# Tuning a nanobody against a PspA/IM30 family protein

The target was a bacterial PspA/IM30 family protein.

Target sequence: MSDLDKMRKKVRKLQLRAAIAKMALQDLVEGLPGKWADIQEVAEKTQAVNAELDVAKRELASMKNLG

Starting nanobody, numbered sequentially along the chain: QLQLVESGGGLVQAGGSLRLSCTASGRANIMGWFRQGPGKEREFVALINVSGGSTYYADSVKGRFTISRDNAKNTLYLQMNSLKSEDTAVYYCAAILLPYISLEYEIYWGKGTRVTVSS

Folding the sequences together gives this model.
Amino acid sequence: MSDLDKMRKKVRKLQLRAAIAKMALQDLVEGLPGKWADIQEVAEKTQAVNAELDVAKRELASMKNLG
Amino acid sequence: QLQLVESGGGLVQAGGSLRLSCTASGRANIMGWFRQGPGKEREFVALINVSGGSTYYADSVKGRFTISRDNAKNTLYLQMNSLKSEDTAVYYCAAILLPYISLEYEIYWGKGTRVTVSS
């Protein structure tokens, strides 16, 4: 498997994780006010996965431009 | 252990429609469909949350596939319209349990149901 193919797989896995995190955040909003205590944790995890995804997307774009 | 049983797969002509079902032995916060085509890795198709208010689709199926669930029946559906040959795959029901934001979330898989789209 090429380095480019490995990065594409990483981006796809992170995209899925980001979608799951987004759904968890949306489900939290739909569960308010009862789920108020979970807001900070869900938001922080959602931010972390999207930051990781952004880095991976930039890295993938850089690899494609050099090839 | 959460158990998932898919049904509804079969042979269908391109342009046709098919509805997949997945019966679950319990509830999961997020459920979805994945598929694995010949010689390919398993890929994401669609996700839905427990309320049904939030859905997410792979770009390749957006506008053609609709995910839904019936919580009273513990059943997940995938309505597949405008089918193409590239949709040929084994389709897997998936349930994602908490903690699902972490690196090590649990995914429960069904056995799969085969969909073949002929030209």

All structures and outcomes here were computed, not measured in the lab.

## Mutant 1: S54->Q

Binder S54 hydrogen-bonded to target Q26. Glutamine in its place left predicted binding about the same. It rested against Q26 without that bond, and binder S51 lost its bond to target E30, suggesting that neither bond was decisive.

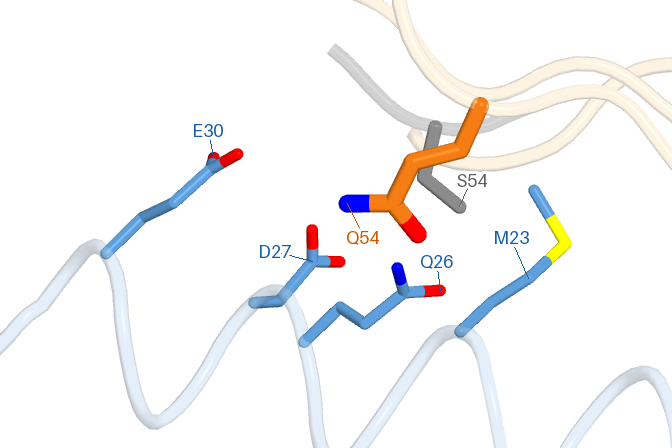
S54->Q, with the old side chain gray, the new one orange and target M23, Q26, D27 and E30 blue. Throughout, dashed lines are the polar contacts of just the one model drawn; a bond that most other predictions lack is treated as absent in the text.

## Mutant 2: S51->T + S54->R + Y105->F

Binder S51 and S54 hydrogen-bonded to target E30 and Q26, respectively, while Y105 lay against target I20. The predicted effect was neutral. T51 let go of E30, but R54 formed a salt bridge to it, and F105 added contact with target R17. Gains and losses may have cancelled.

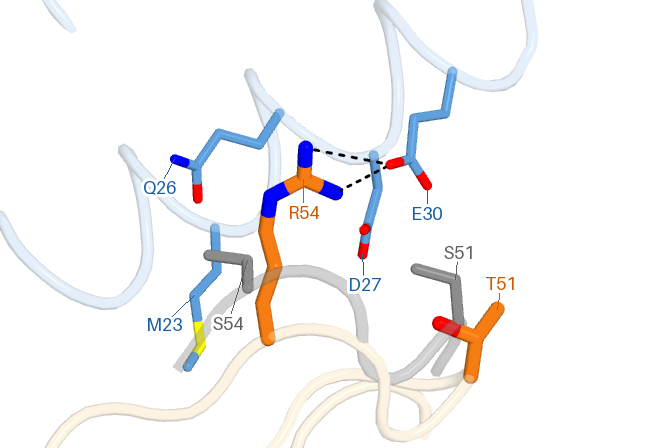
S54->R and S51->T beside target M23, Q26, D27 and E30.

## Mutant 3: Y100->E

Binder Y100 only grazed target A24. Swapping it for glutamate made little difference to the score. E100 found no lasting partner, and the ring had probably contributed little in this baseline.

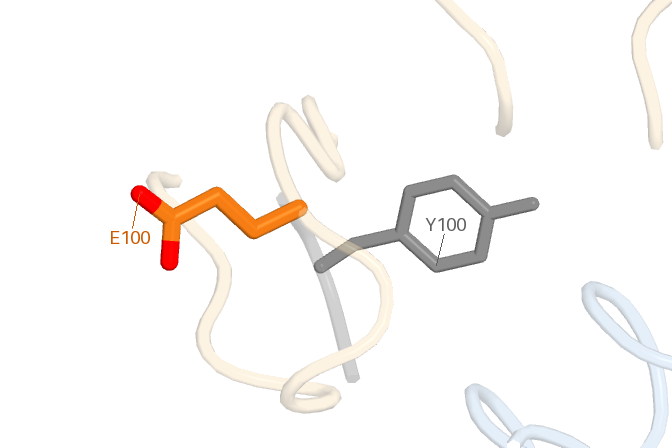
Y100->E, with the old binder overlaid on the new pose and no target residue close enough to draw.

## Mutant 4: N49->L + S51->F + Y56->L

Binder N49 brushed target M23, D27 and E30, S51 bonded to E30, and Y56 touched target A19. The modelled interaction was about as strong as before. L49 settled against target M23, Q26 and D27, and L56 against A19, K22 and M23, while F51 made no firm contact. Broader packing brought no evident net benefit.

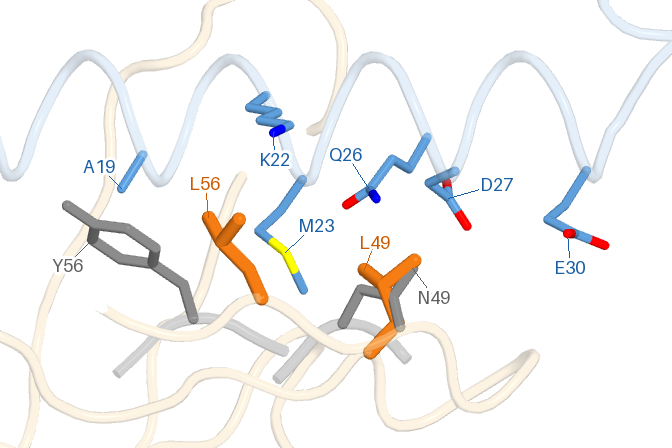
N49->L and Y56->L with target A19, K22, M23, Q26, D27 and E30.

## Mutant 5: Y100->M

Methionine replaced binder Y100, the ring that skimmed target A24. Predicted binding was essentially unchanged, and the starting nanobody remained the baseline. Like glutamate, methionine found no stable partner, although neighbouring I101 gained contact with target V42.

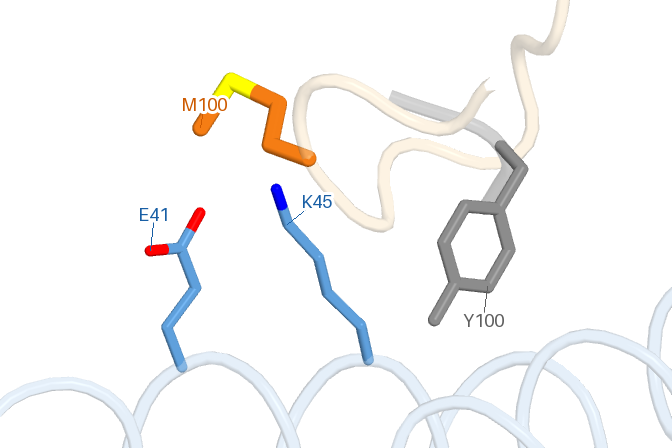
Y100->M with target E41 and K45, the old binder overlaid on the new pose.

## Mutant 6: N49->S + L97->Q + I101->F

Binder N49 lightly touched target M23, D27 and E30, L97 had no regular partner, and I101 grazed target K45. This mutant was a better predicted binder and became the baseline.

S49 sat against target M23, F101 brushed target D38 and E41, and Q97 stayed unengaged. These modest contacts do not explain the gain, and no single mutation can be credited.

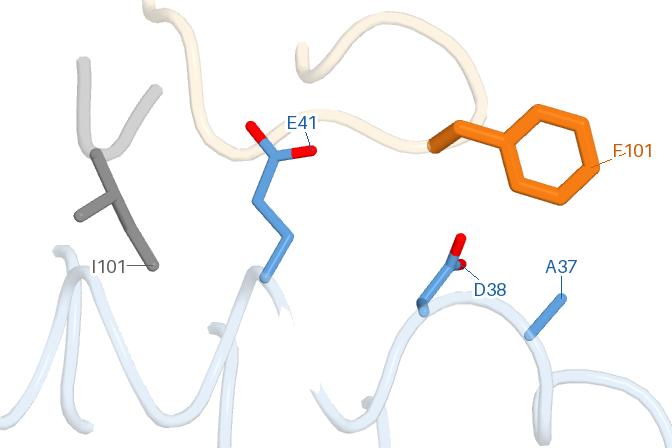
I101->F with target A37, D38 and E41, the old binder overlaid on the new pose.

## Mutant 7: F101->L

Binder F101, in light contact with target D38 and E41, became leucine. The score hardly moved, so the baseline kept phenylalanine. L101 made a backbone hydrogen bond with target E41, but the exchange offered no apparent advantage by itself.

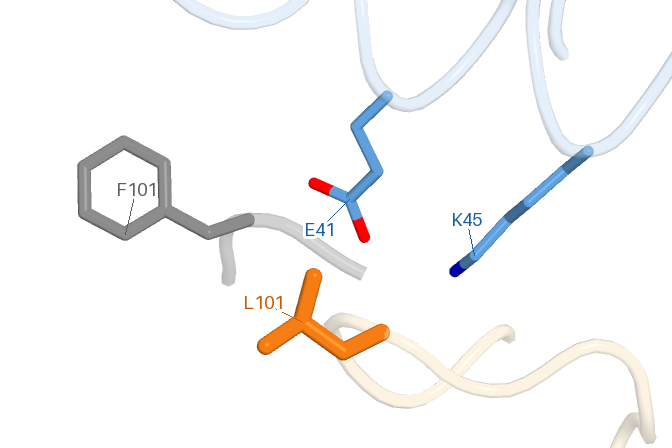
F101->L with target E41 and K45, the old binder overlaid on the new pose.

## Mutant 8: S51->L + G52->T + F101->L

Binder S51 hydrogen-bonded to target E30, G52 had no consistent contact, and F101 skimmed target D38 and E41. The predicted effect was positive, and all three mutations were carried forward.

L51 and T52 both lay against target D27 and E30, and L101 against D38. Binder S49 traded its contact with target M23 for a hydrogen bond to D27. Since F101->L alone had been neutral, the gain probably involved the fuller coverage of this acidic patch by positions 51 and 52.

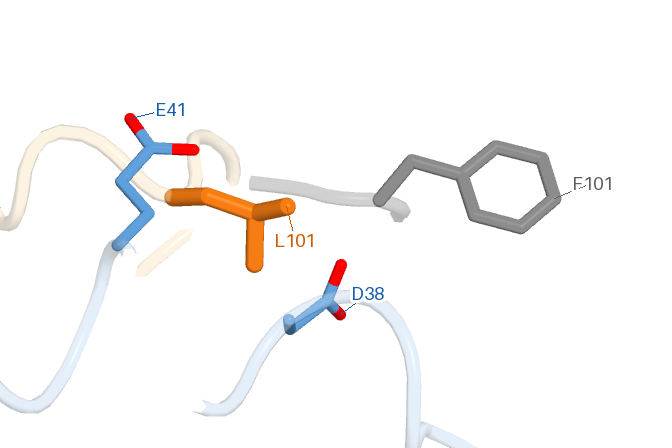
F101->L with target D38 and E41, the old binder overlaid on the new pose.

## Mutant 9: P99->D

Binder P99 made no sustained contact with the target. Aspartate there was predicted to improve binding and joined the baseline.

D99 had no direct partner either, but its neighbour Y100 now rested on target A24 and hydrogen-bonded to D27, which also gained a bond from binder T52. Some contacts lapsed, including the bond from binder S54 to target Q26. Proline restricts the backbone, so replacing it may have let the loop position Y100 better.

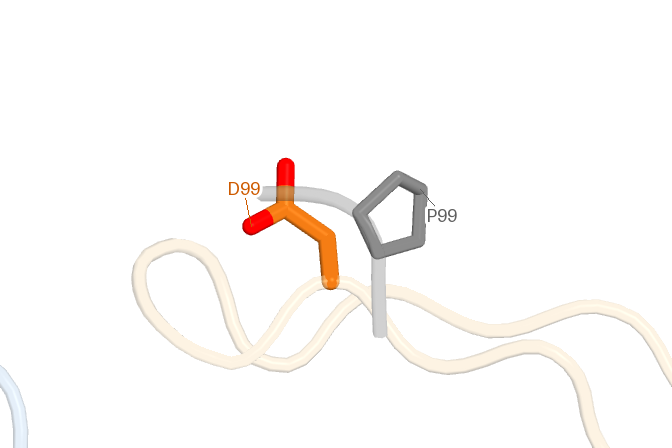
P99->D, with no target residue near enough to draw.

## Mutant 10: L47->Y + S49->R + T52->R

Binder L47 touched target M23, while S49 and T52 both hydrogen-bonded to target D27. The mutant was a far poorer predicted binder and could not be placed reliably on the target. Arginine might seem a natural match for an acidic patch, but three larger side chains probably crowded a site that shorter ones fitted.

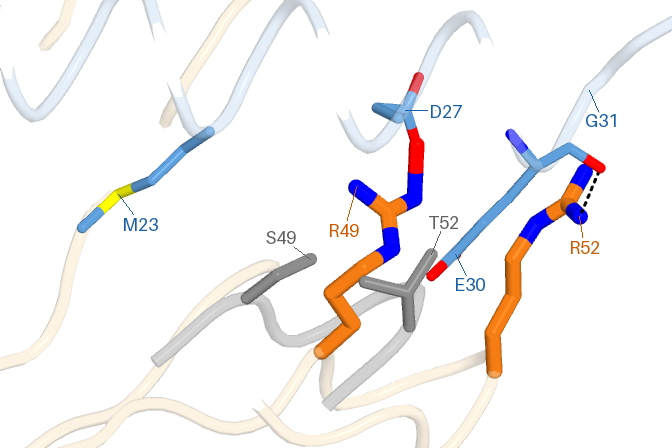
S49->R and T52->R with target M23, D27, E30 and G31.

## Mutant 11: S54->D + Y100->G + L101->F

Binder S54 grazed target M23, Q26 and D27, Y100 engaged A24 and D27, and L101 met target D38, E41 and K45. The modelled interaction became much weaker.

D54 hydrogen-bonded to target Q26 and F101 spread across L28, K35, D38 and V42, but G100 held nothing and binder T52 lost its bond to D27. Losing the now engaged tyrosine is a plausible cause, though adding an acid near target D27 may also have hurt.

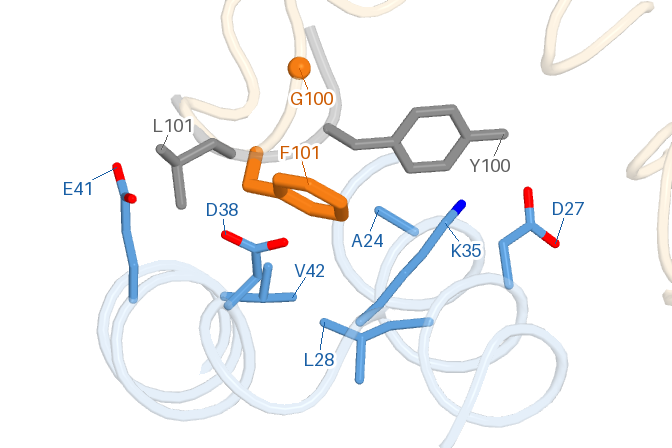
L101->F and Y100->G with target A24, D27, L28, K35, D38, E41 and V42.

## Mutant 12: L47->D + Y100->N + Y105->E

Binder L47 covered target M23, Y100 met target A24 and D27, and Y105 lay along target R17 and I20. The predicted effect was strongly negative, and no trustworthy binding arrangement emerged. Burying a charge is costly, so acids facing the nonpolar M23 and I20 were probably a poor match, compounding the loss of the ring at 100.

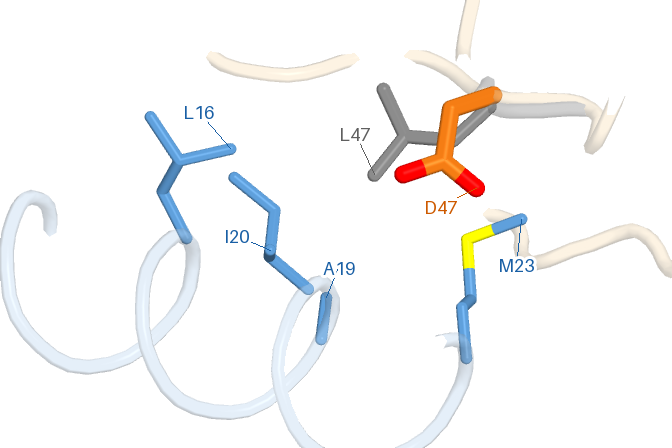
L47->D with target L16, A19, I20 and M23, the mutant overlaid on the baseline's pose.

## Mutant 13: T52->K + Y100->S + L101->N

Binder T52 and Y100 both hydrogen-bonded to target D27, and L101 leaned on target D38 and E41. This mutant was inferior by the score.

K52 still touched target D27 and E30 but formed no salt bridge, S100 merely brushed V42, and N101 kept only a backbone bond with K45. The lost bonds to D27 and thinner packing likely shared the blame.

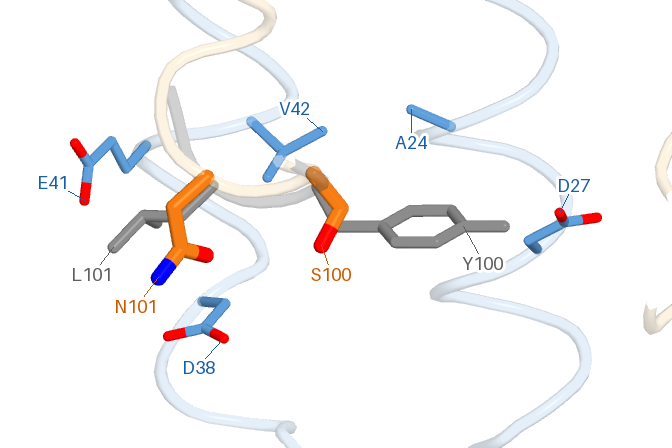
L101->N and Y100->S with target A24, D27, D38, E41 and V42.

## Mutant 14: L98->M + Y100->F + L103->G

Binder L98 touched target I20, Y100 engaged target A24 and D27, and L103 rested on target A21 and K45. The combination was predicted to impair binding.

M98 shifted to A24, and G103 lost contact. F100 kept the ring's packing but had no hydroxyl to bond with D27, and binder T52's bond there vanished too. Any of these losses could have mattered.

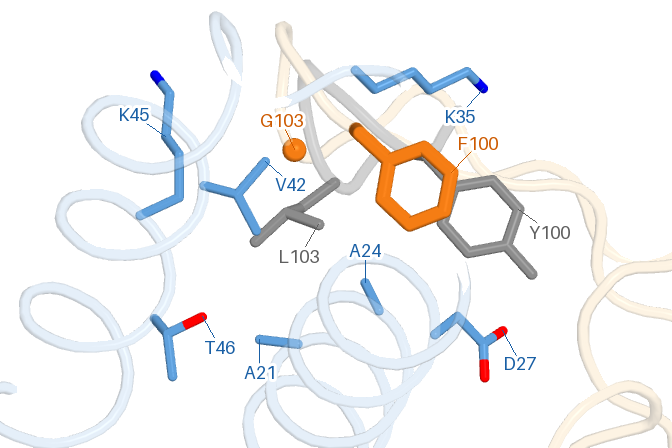
Y100->F and L103->G with target A21, A24, D27, K35, V42, K45 and T46.

## Mutant 15: S54->G

Binder S54 sat at the fringe of target M23, Q26 and D27. Removing its side chain had a neutral predicted effect, and the baseline stood. G54 only grazed M23. Together with the neutral glutamine swap, this suggests that position 54 carried little load.

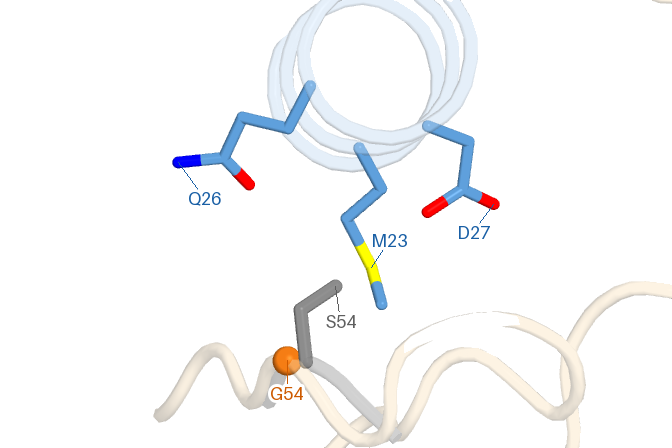
S54->G beside target M23, Q26 and D27.

## Mutant 16: I30->G + L98->R + L103->I

Binder I30 contacted target I20 and M23, L98 also met I20, and L103 touched target A21 and K45. The mutant was far inferior by the score, with no dependable model of the complex. Stripping away one nonpolar partner of I20 and giving another a charge probably disrupted the hydrophobic centre of the interface.

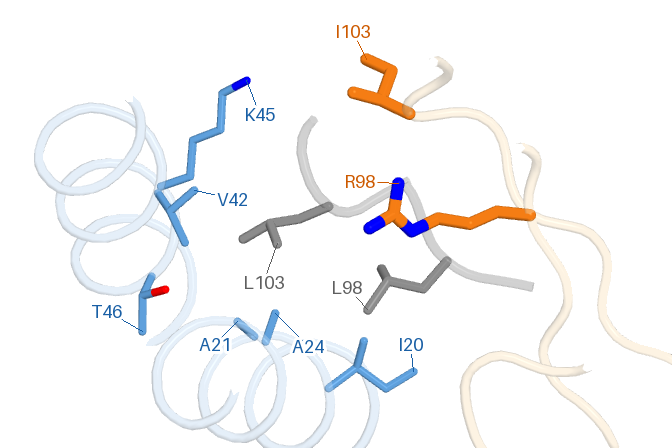
L103->I and L98->R with target I20, A21, A24, V42, K45 and T46, the mutant overlaid on the baseline's pose.

## Mutant 17: L98->W

Binder L98, nestled against target I20, became tryptophan. The modelled interaction was much weaker.

W98 left I20 for target A24 and V42. Elsewhere, binder T52 lost its bond to target D27, and Y56 lost target K22 and M23. The large ring seems to have unsettled the wider interface, suggesting that fit mattered here as well as hydrophobicity.

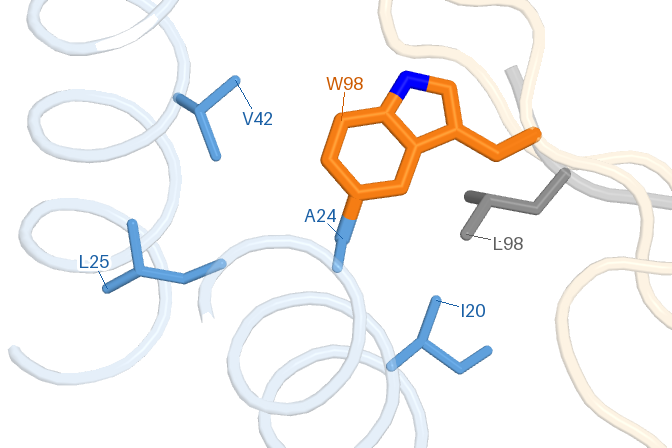
L98->W with target I20, A24, L25 and V42.

## The best design

Mutant 9 was best overall and a far better predicted binder than the start, with a confidently modelled interface. It carried N49->S + S51->L + G52->T + L97->Q + P99->D + I101->L.

Final sequence: QLQLVESGGGLVQAGGSLRLSCTASGRANIMGWFRQGPGKEREFVALISVLTGSTYYADSVKGRFTISRDNAKNTLYLQMNSLKSEDTAVYYCAAIQLDYLSLEYEIYWGKGTRVTVSS

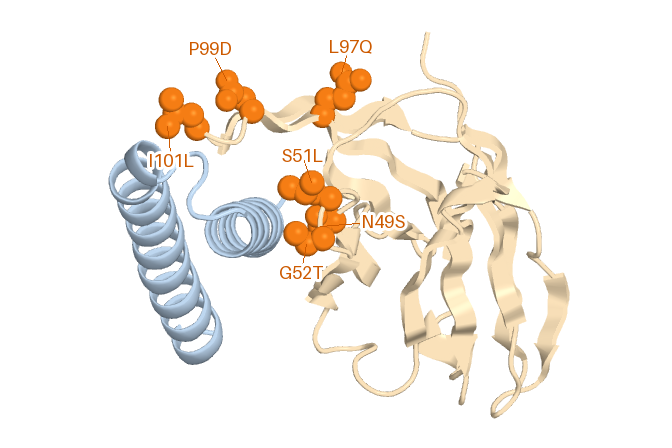
The final complex, with the target pale blue, the binder pale orange and side chains that differ from the start as orange spheres.

## What this target wants

The predictions favored a nonpolar surface against the target's helical stripe of L16, A19, I20 and M23. Binder I30, F34, F44, L47, Y56, I96, L98 and Y105 supplied it, with leucine much preferred to tryptophan at 98.

Around target D27, they favored hydroxyl-bearing side chains at binder positions 49, 52 and 100, with L51 alongside. Y100 appeared dispensable at first, but after P99->D brought it into fuller contact, every combination replacing it scored worse. Binder L101 and L103 extended the interface to target D38, E41 and K45, while position 54 was fairly tolerant.

The models argued against charges facing the nonpolar stripe, long basic side chains at 49 and 52, and glycine at 30, 100 or 103, although these warnings all come from combined mutations.